# Mutating a nanobody against a MIP18 family-like domain

The target is a MIP18 family-like domain-containing protein from Rhodocyclales.

Target sequence: MSDASGAIDLDHIRELLRQVIDPEVGINIVDLGLIYGLEFADDELLIRLTMTSPACPLGDVIISDIDSVLDPAVPQDIRIRVMLVWEPPWSPELMTPEARKHFGW

Starting nanobody, numbered sequentially: QVQLVESGGSLVQPGGSLRLSCAASGRTISVLAMGWFRQAPGKEREFVAAISLLYDTTNYADSAKGRFTLSRDNTKNTVYLQMNSLKPDDTAVYYCAASKLSSVTPLAEYYDYWGQGTQVTVSS

Predicted starting complex, target first:
Amino acid sequence: MSDASGAIDLDHIRELLRQVIDPEVGINIVDLGLIYGLEFADDELLIRLTMTSPACPLGDVIISDIDSVLDPAVPQDIRIRVMLVWEPPWSPELMTPEARKHFGW
Amino acid sequence: QVQLVESGGSLVQPGGSLRLSCAASGRTISVLAMGWFRQAPGKEREFVAAISLLYDTTNYADSAKGRFTLSRDNTKNTVYLQMNSLKPDDTAVYYCAASKLSSVTPLAEYYDYWGQGTQVTVSS
């Protein structure tokens, strides 16, 4: 199957993001359902990220961790941008089934 | 690494206006706040204004409120300081600063990256 994304493998990026743990919940941000989008265009990797709550102070920590896992894996001439998005509001239904088992659901 | 480049510093008359810009380059994903400090000769560096790039909240020093306006270009990691009604007391080297935290604190030690500064002179 040909890769339509071009220079950046978005499936690989998503897998790297599984290394980023939300420290409040203890679950990686992909399985927690915090990644609303991954896009690559115009030499820019755009990550659409939500939080479990708009009042959560952990955005800085999560973005710092995203930087740490992506910086060595993404060519330096490619920009990385994180965009906080709040629609739709996050809900536990966005978690994977395995993540929901973590809470006895 | 992140580098900050200021521009727009100039000589202006009292009552004049200037627009300073600061562009962040390099791997800027963790640049979450940007702002301006200034230092006049013989004085301590003082906070002017800052904006959170994550939440768009702002903080202005009392000396800047009503005269200076921060803005930014979301697509370029660039911030602007529009300075109006300039006074001789505004004469200083203006430094761009950036933080890995989204806080818009007036405390210089919380800023991780600094530009080399741009001179603003308000000549009476």

All structures and outcomes here are computed, not measured, and real binding may differ.

## Mutant 1

Q: In the nanobody's CDR3, only Leu101 of these three residues grazes the target, at Asp60. Does mutating Ser99 to Gly, Leu101 to Arg and Ser103 to Asp help or hurt?

A: Neither, by prediction, so the starting design remains the running best. Arg101 also just grazes target Asp60, and the others make no lasting contact.

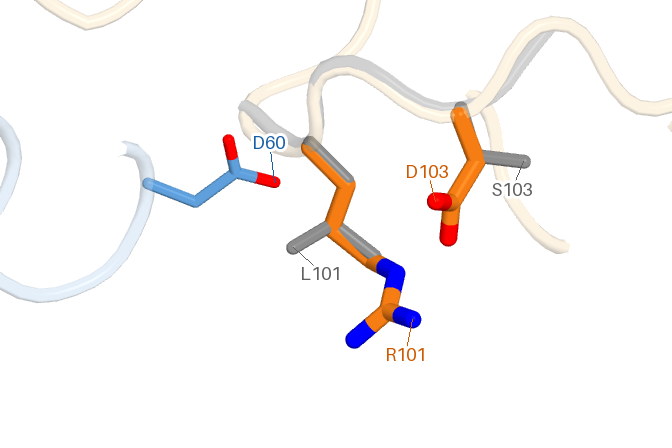
Leu101 to Arg and Ser103 to Asp near target Asp60, with old side chains gray, new ones orange and target residues blue. Each close-up shows one of several predicted models, with close polar atoms joined by dashes; some don't hold up in repeat predictions, and the text doesn't count them.

## Mutant 2

Q: CDR1's Ile29 rests against target Ile66, Asp67, Ile80 and Val82, while CDR3's Ser102 hydrogen-bonds to target Asp60. How do Ile29 to Asn and Ser102 to Asp look for binding?

A: Poor; predicted binding deteriorates sharply, with no reliable docking. Asn probably suits the greasy patch badly, and Asp102 may repel target Asp60.

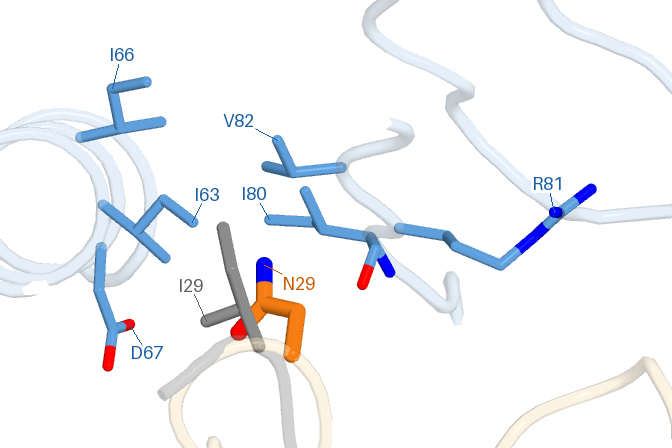
Ile29 to Asn, overlaid on the earlier pose, by target Ile66, Asp67, Ile80 and Val82.

## Mutant 3

Q: Neither CDR2's Ser52 nor CDR3's Leu107 consistently touches the target. Would you expect Ser52 to Asn and Leu107 to Arg to help engagement?

A: No, they should hinder it. Neither new residue makes a stable contact, so the contacts leave this unexplained.

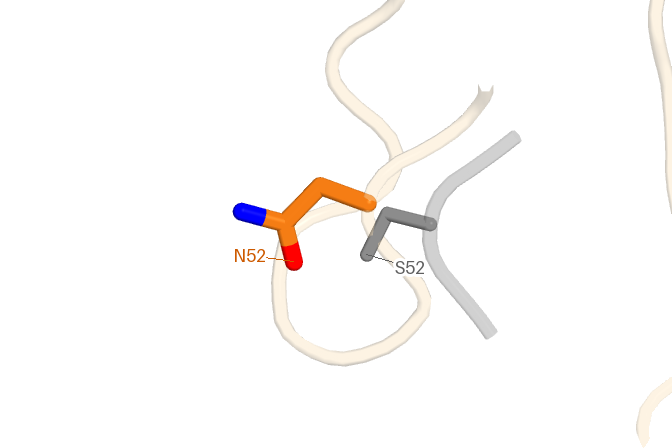
Ser52 to Asn, with no target residue close enough to draw.

## Mutant 4

Q: CDR1's Leu32 lies against target Asp60 and Ile63, and Leu101 brushes that Asp60. Determine whether binding rises after Leu32 to Phe and Leu101 to Asp.

A: No, it is predicted to fall steeply, and the binder's placement becomes uncertain. The ring may crowd the target helix, or the added acid may repel it.

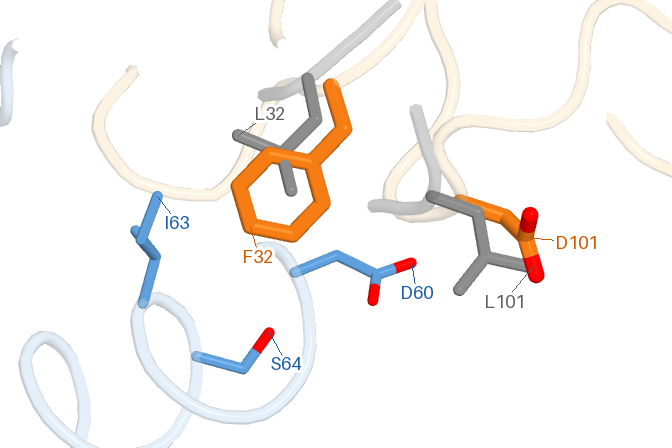
Leu32 to Phe and Leu101 to Asp near target Asp60, Ile63 and Ser64.

## Mutant 5

Q: In CDR2, Leu54 meets target Gly59, Ile63 and Leu84, and Tyr55 shares that Leu84. Does mutating Leu54 to Ile and Tyr55 to Phe help or hurt?

A: It hurts predicted binding. Ile54 loses target Gly59, and Phe55 trades target Leu84 for Ala55. The pair seems to cover this hydrophobic surface less well.

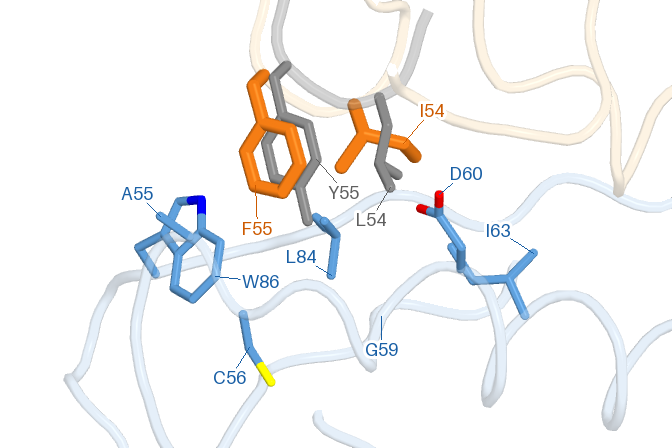
Leu54 to Ile and Tyr55 to Phe by target Ala55, Gly59, Ile63 and Leu84.

## Mutant 6

Q: CDR1's Ser30 hydrogen-bonds to target Asp67, and Leu32 contacts target Asp60 and Ile63. How do Ser30 to Asn and Leu32 to Phe look for binding?

A: Poor; modelled binding is far weaker, with no dependable pose. Phe32 recurs from mutant 4, suggesting crowding, though it is never tested alone.

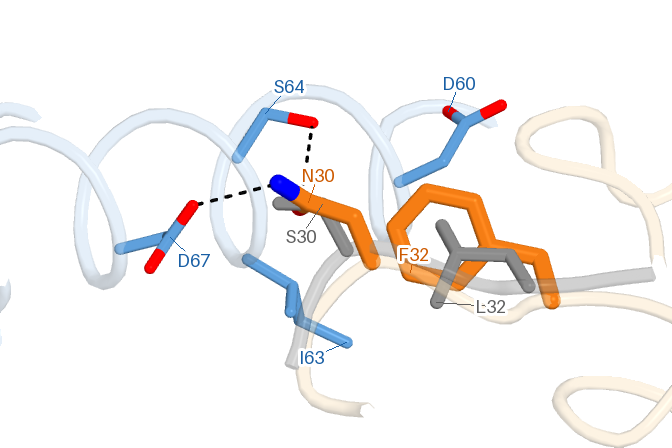
Ser30 to Asn and Leu32 to Phe beside target Asp60, Ile63 and Asp67.

## Mutant 7

Q: Ser30 bonds to target Asp67, and Tyr55 leans on target Leu84. Would you expect Ser30 to His and Tyr55 to Ser to help engagement?

A: No, they should hinder it. His30 keeps the hydrogen bond and adds target Ser64, but Ser55 loses touch with the target, plausibly the costlier change.

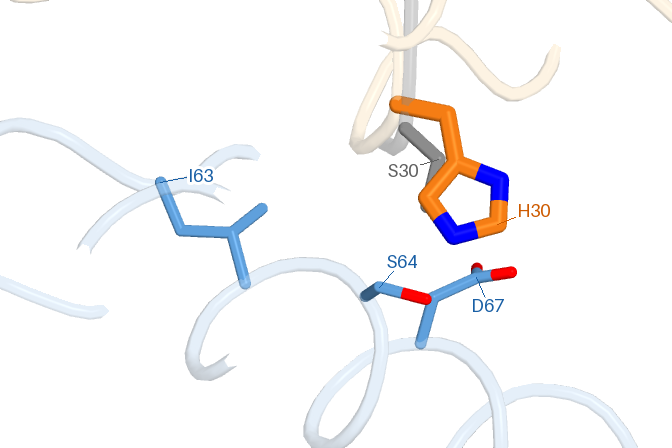
Ser30 to His near target Ile63, Ser64 and Asp67.

## Mutant 8

Q: CDR1's Arg27 forms a salt bridge with target Asp71 and hydrogen-bonds to the backbone of target Val74 and Pro75. Ile29 occupies the patch around target Ile80. Determine whether binding rises after Arg27 to Pro and Ile29 to Trp.

A: No, computed binding drops heavily, and no convincing complex emerges. Proline cannot supply arginine's charge or hydrogen bonds, and Trp may be too wide.

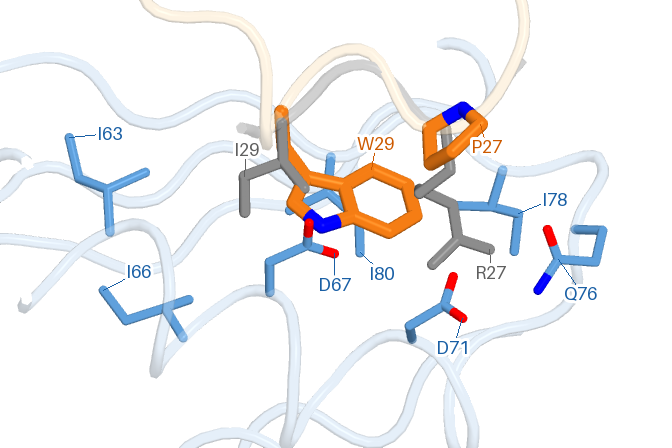
Arg27 to Pro and Ile29 to Trp, overlaid on the earlier pose, near target Asp67, Asp71 and Ile80.

## Mutant 9

Q: Ile29 and Ser30 both contact target Asp67, with Ile29 also reaching the hydrophobic patch. Does mutating Ile29 to Leu and Ser30 to Phe help or hurt?

A: It hurts predicted binding badly, leaving the pose unresolved. Phe30 cannot hydrogen-bond through its side chain, and Leu's different branching may fit poorly.

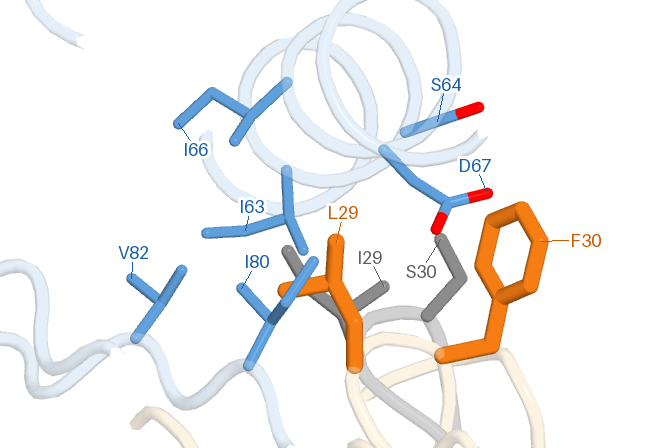
Ile29 to Leu and Ser30 to Phe by target Asp67, Ile80 and Val82.

## Mutant 10

Q: CDR3's Ser103 and Tyr110 have no persistent target partners. How do Ser103 to Arg and Tyr110 to Glu look for binding?

A: Promising: predicted binding improves, and this becomes the running best. Arg103 skims target Asp60, while Glu110 remains without a partner. Charge attraction may contribute, but so faint a contact explains little.

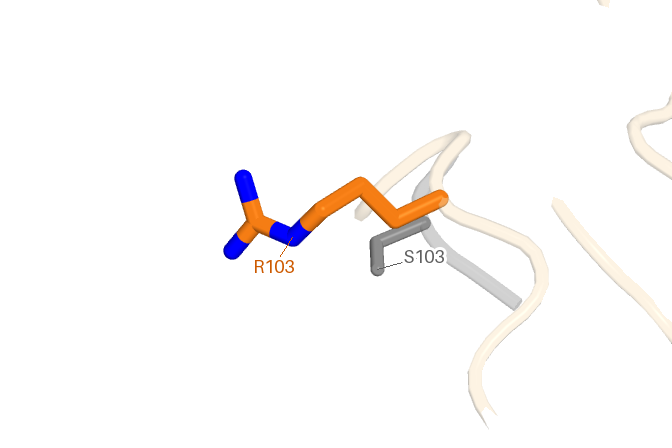
Ser103 to Arg, with no target residue within drawing range.

## Mutant 11

Q: Ile29 now contacts target Asp67, Ile80 and Val82, and Ser102 still bonds to target Asp60. Would you expect Ile29 to Asn and Ser102 to Tyr to help engagement?

A: No, they should hinder it severely, and the model finds no trustworthy arrangement. Asn again removes hydrophobic surface, and Tyr may overfill serine's place.

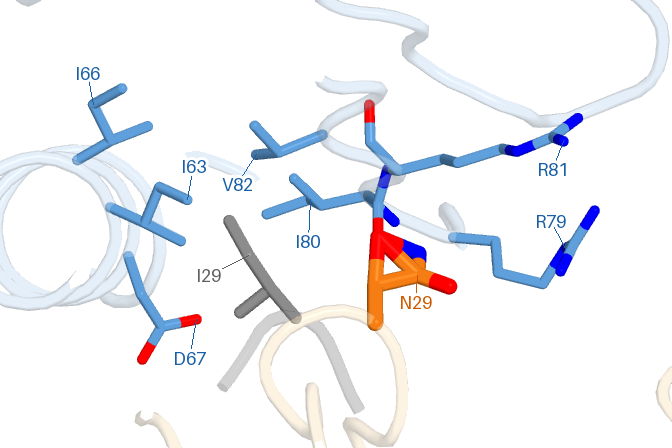
Ile29 to Asn near target Asp67, Ile80 and Val82.

## Mutant 12

Q: Leu101 brushes target Asp60, to which Ser102 hydrogen-bonds through both backbone and side chain. Determine whether binding rises after Leu101 to Met and Ser102 to Glu.

A: No, predicted binding falls a long way. Both new residues only graze target Asp60. The lost hydrogen bonds and like-charge repulsion are the likely causes.

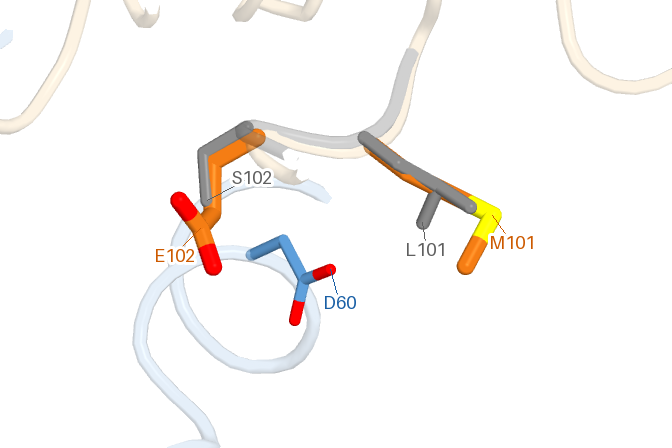
Leu101 to Met and Ser102 to Glu beside target Asp60.

## Mutant 13

Q: Ile29 sits on target Asp67, Ile80 and Val82, and Leu54 on target Gly59, Ile63 and Leu84. Does mutating Ile29 to Tyr and Leu54 to Trp help or hurt?

A: It helps predicted binding, giving a new running best. Tyr29 keeps those contacts and hydrogen-bonds to target Asp67, while Trp54 extends its coverage to target Asp60. Both rings appear to suit hydrophobic patches with acidic rims, though their contributions cannot be separated.

Elsewhere, the binder's Gln1 gains hydrogen bonds to target Asp71 and Gln76. Ser30 loses its bond to target Asp67, Leu32 leaves target Ile63, and Tyr55 leaves target Leu84.

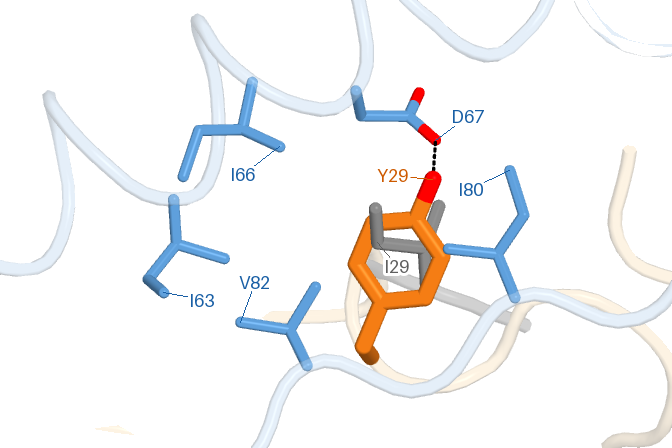
Ile29 to Tyr among target Asp67, Ile80 and Val82.

## Mutant 14

Q: Tyr29 and Trp54 cover the patches around target Ile80 and Leu84, while CDR3's Ala108 has no regular contact. How do Tyr29 to Ser, Trp54 to Ile and Ala108 to Glu look for binding?

A: Poor; predicted binding deteriorates greatly, and docking becomes unreliable. Removing both rings probably leaves too little hydrophobic contact.

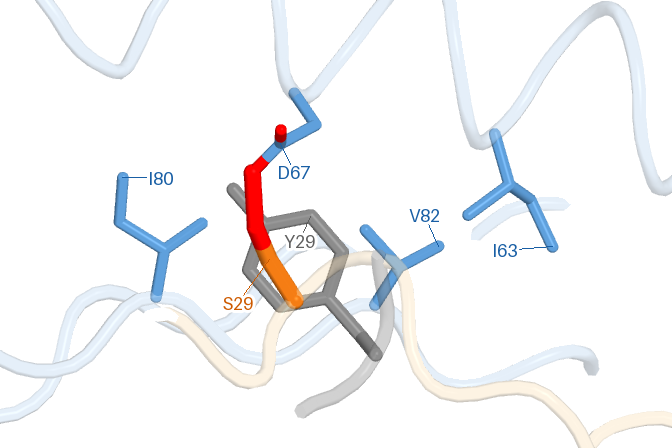
Tyr29 to Ser near target Asp67, Ile80 and Val82.

## Mutant 15

Q: Tyr29 bonds to target Asp67, while Leu32 and Ser102 contact target Asp60. Would you expect Tyr29 to Gln, Leu32 to Tyr and Ser102 to His to help engagement?

A: No, they should hinder it strongly, with no credible pose remaining. Gln lacks the ring's broad surface, and the two bulkier residues may crowd target Asp60.

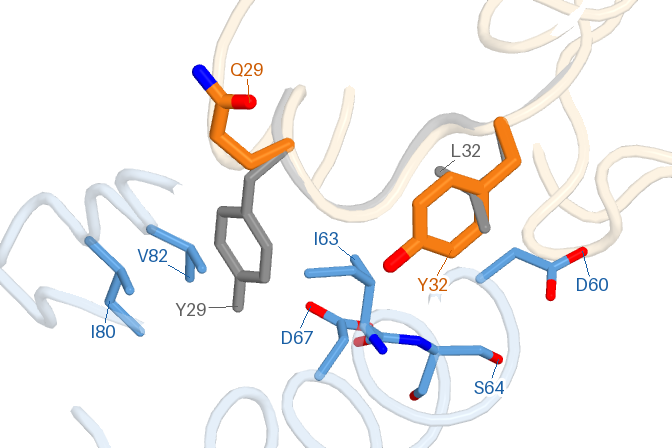
Tyr29 to Gln and Leu32 to Tyr, overlaid on the earlier pose, near target Asp60, Asp67 and Ile80.

## Mutant 16

Q: CDR2's Thr57 has no lasting target contact, and Leu101 now skims target Ser64. Determine whether binding rises after Thr57 to Gly and Leu101 to Arg.

A: No, predicted binding stays about flat, so the running best stands. Neither new residue engages the target, and Gln1 loses a hydrogen bond to target Asp71. Both positions seem peripheral.

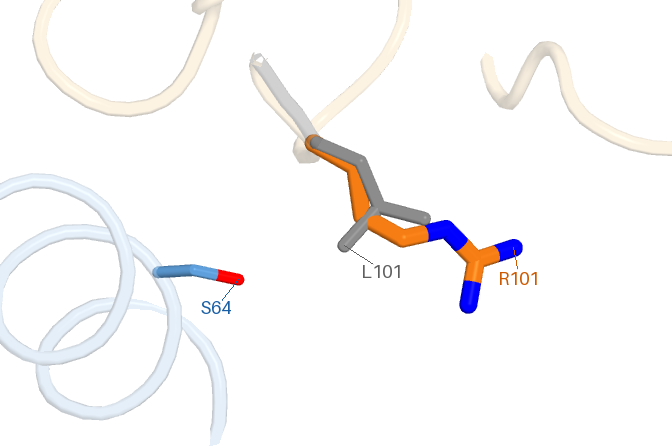
Leu101 to Arg near target Ser64.

## Mutant 17

Q: Leu101 grazes target Ser64, while Arg103 and Leu107 make no consistent contact. Does mutating Leu101 to Arg, Arg103 to Thr and Leu107 to Asn help or hurt?

A: It helps predicted binding, and this becomes the running best. None of the new residues holds a target contact, so the cause is unclear, though a change in CDR3's shape is possible.

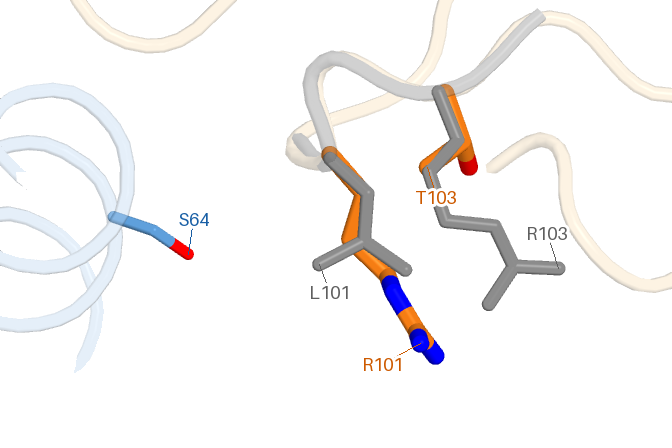
Leu101 to Arg and Arg103 to Thr near target Ser64.

## What the target wants

Mutant 17 is the overall best, with a confidently modelled interface and far better predicted binding than the start. It carries Tyr29, Trp54, Arg101, Thr103, Asn107 and Glu110.

Final sequence: QVQLVESGGSLVQPGGSLRLSCAASGRTYSVLAMGWFRQAPGKEREFVAAISLWYDTTNYADSAKGRFTLSRDNTKNTVYLQMNSLKPDDTAVYYCAASKRSTVTPNAEEYDYWGQGTQVTVSS

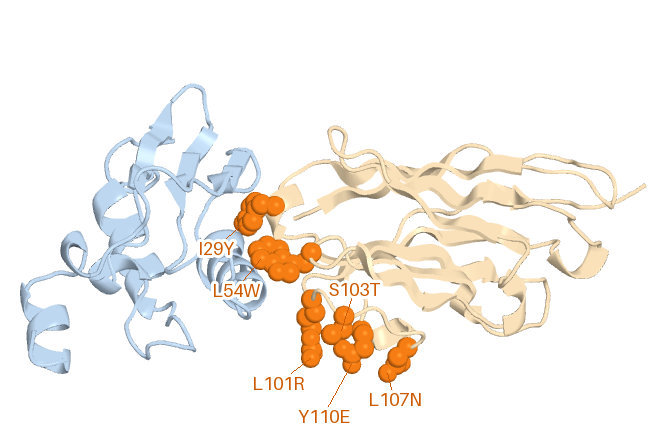
The final complex, with the target pale blue, the binder pale orange and side chains differing from the start as orange spheres.

The predictions favor hydrophobic cover on two patches: binder Tyr29 over target Ile80 and Val82, and binder Trp54 over target Ile63 and Leu84. They also favor positive or hydrogen-bonding partners for three target aspartates. Target Asp71 takes binder Arg27 and Gln1, target Asp67 takes binder Tyr29 and a salt bridge from Lys100, and target Asp60 takes the small binder Ser102, with Leu32 and Tyr55 alongside.

Although mutations always come in groups, the predictions argue against Asn, Ser or Gln at binder position 29, proline at 27, rings at 32, Ile at 54, and acidic or bulky residues at 102.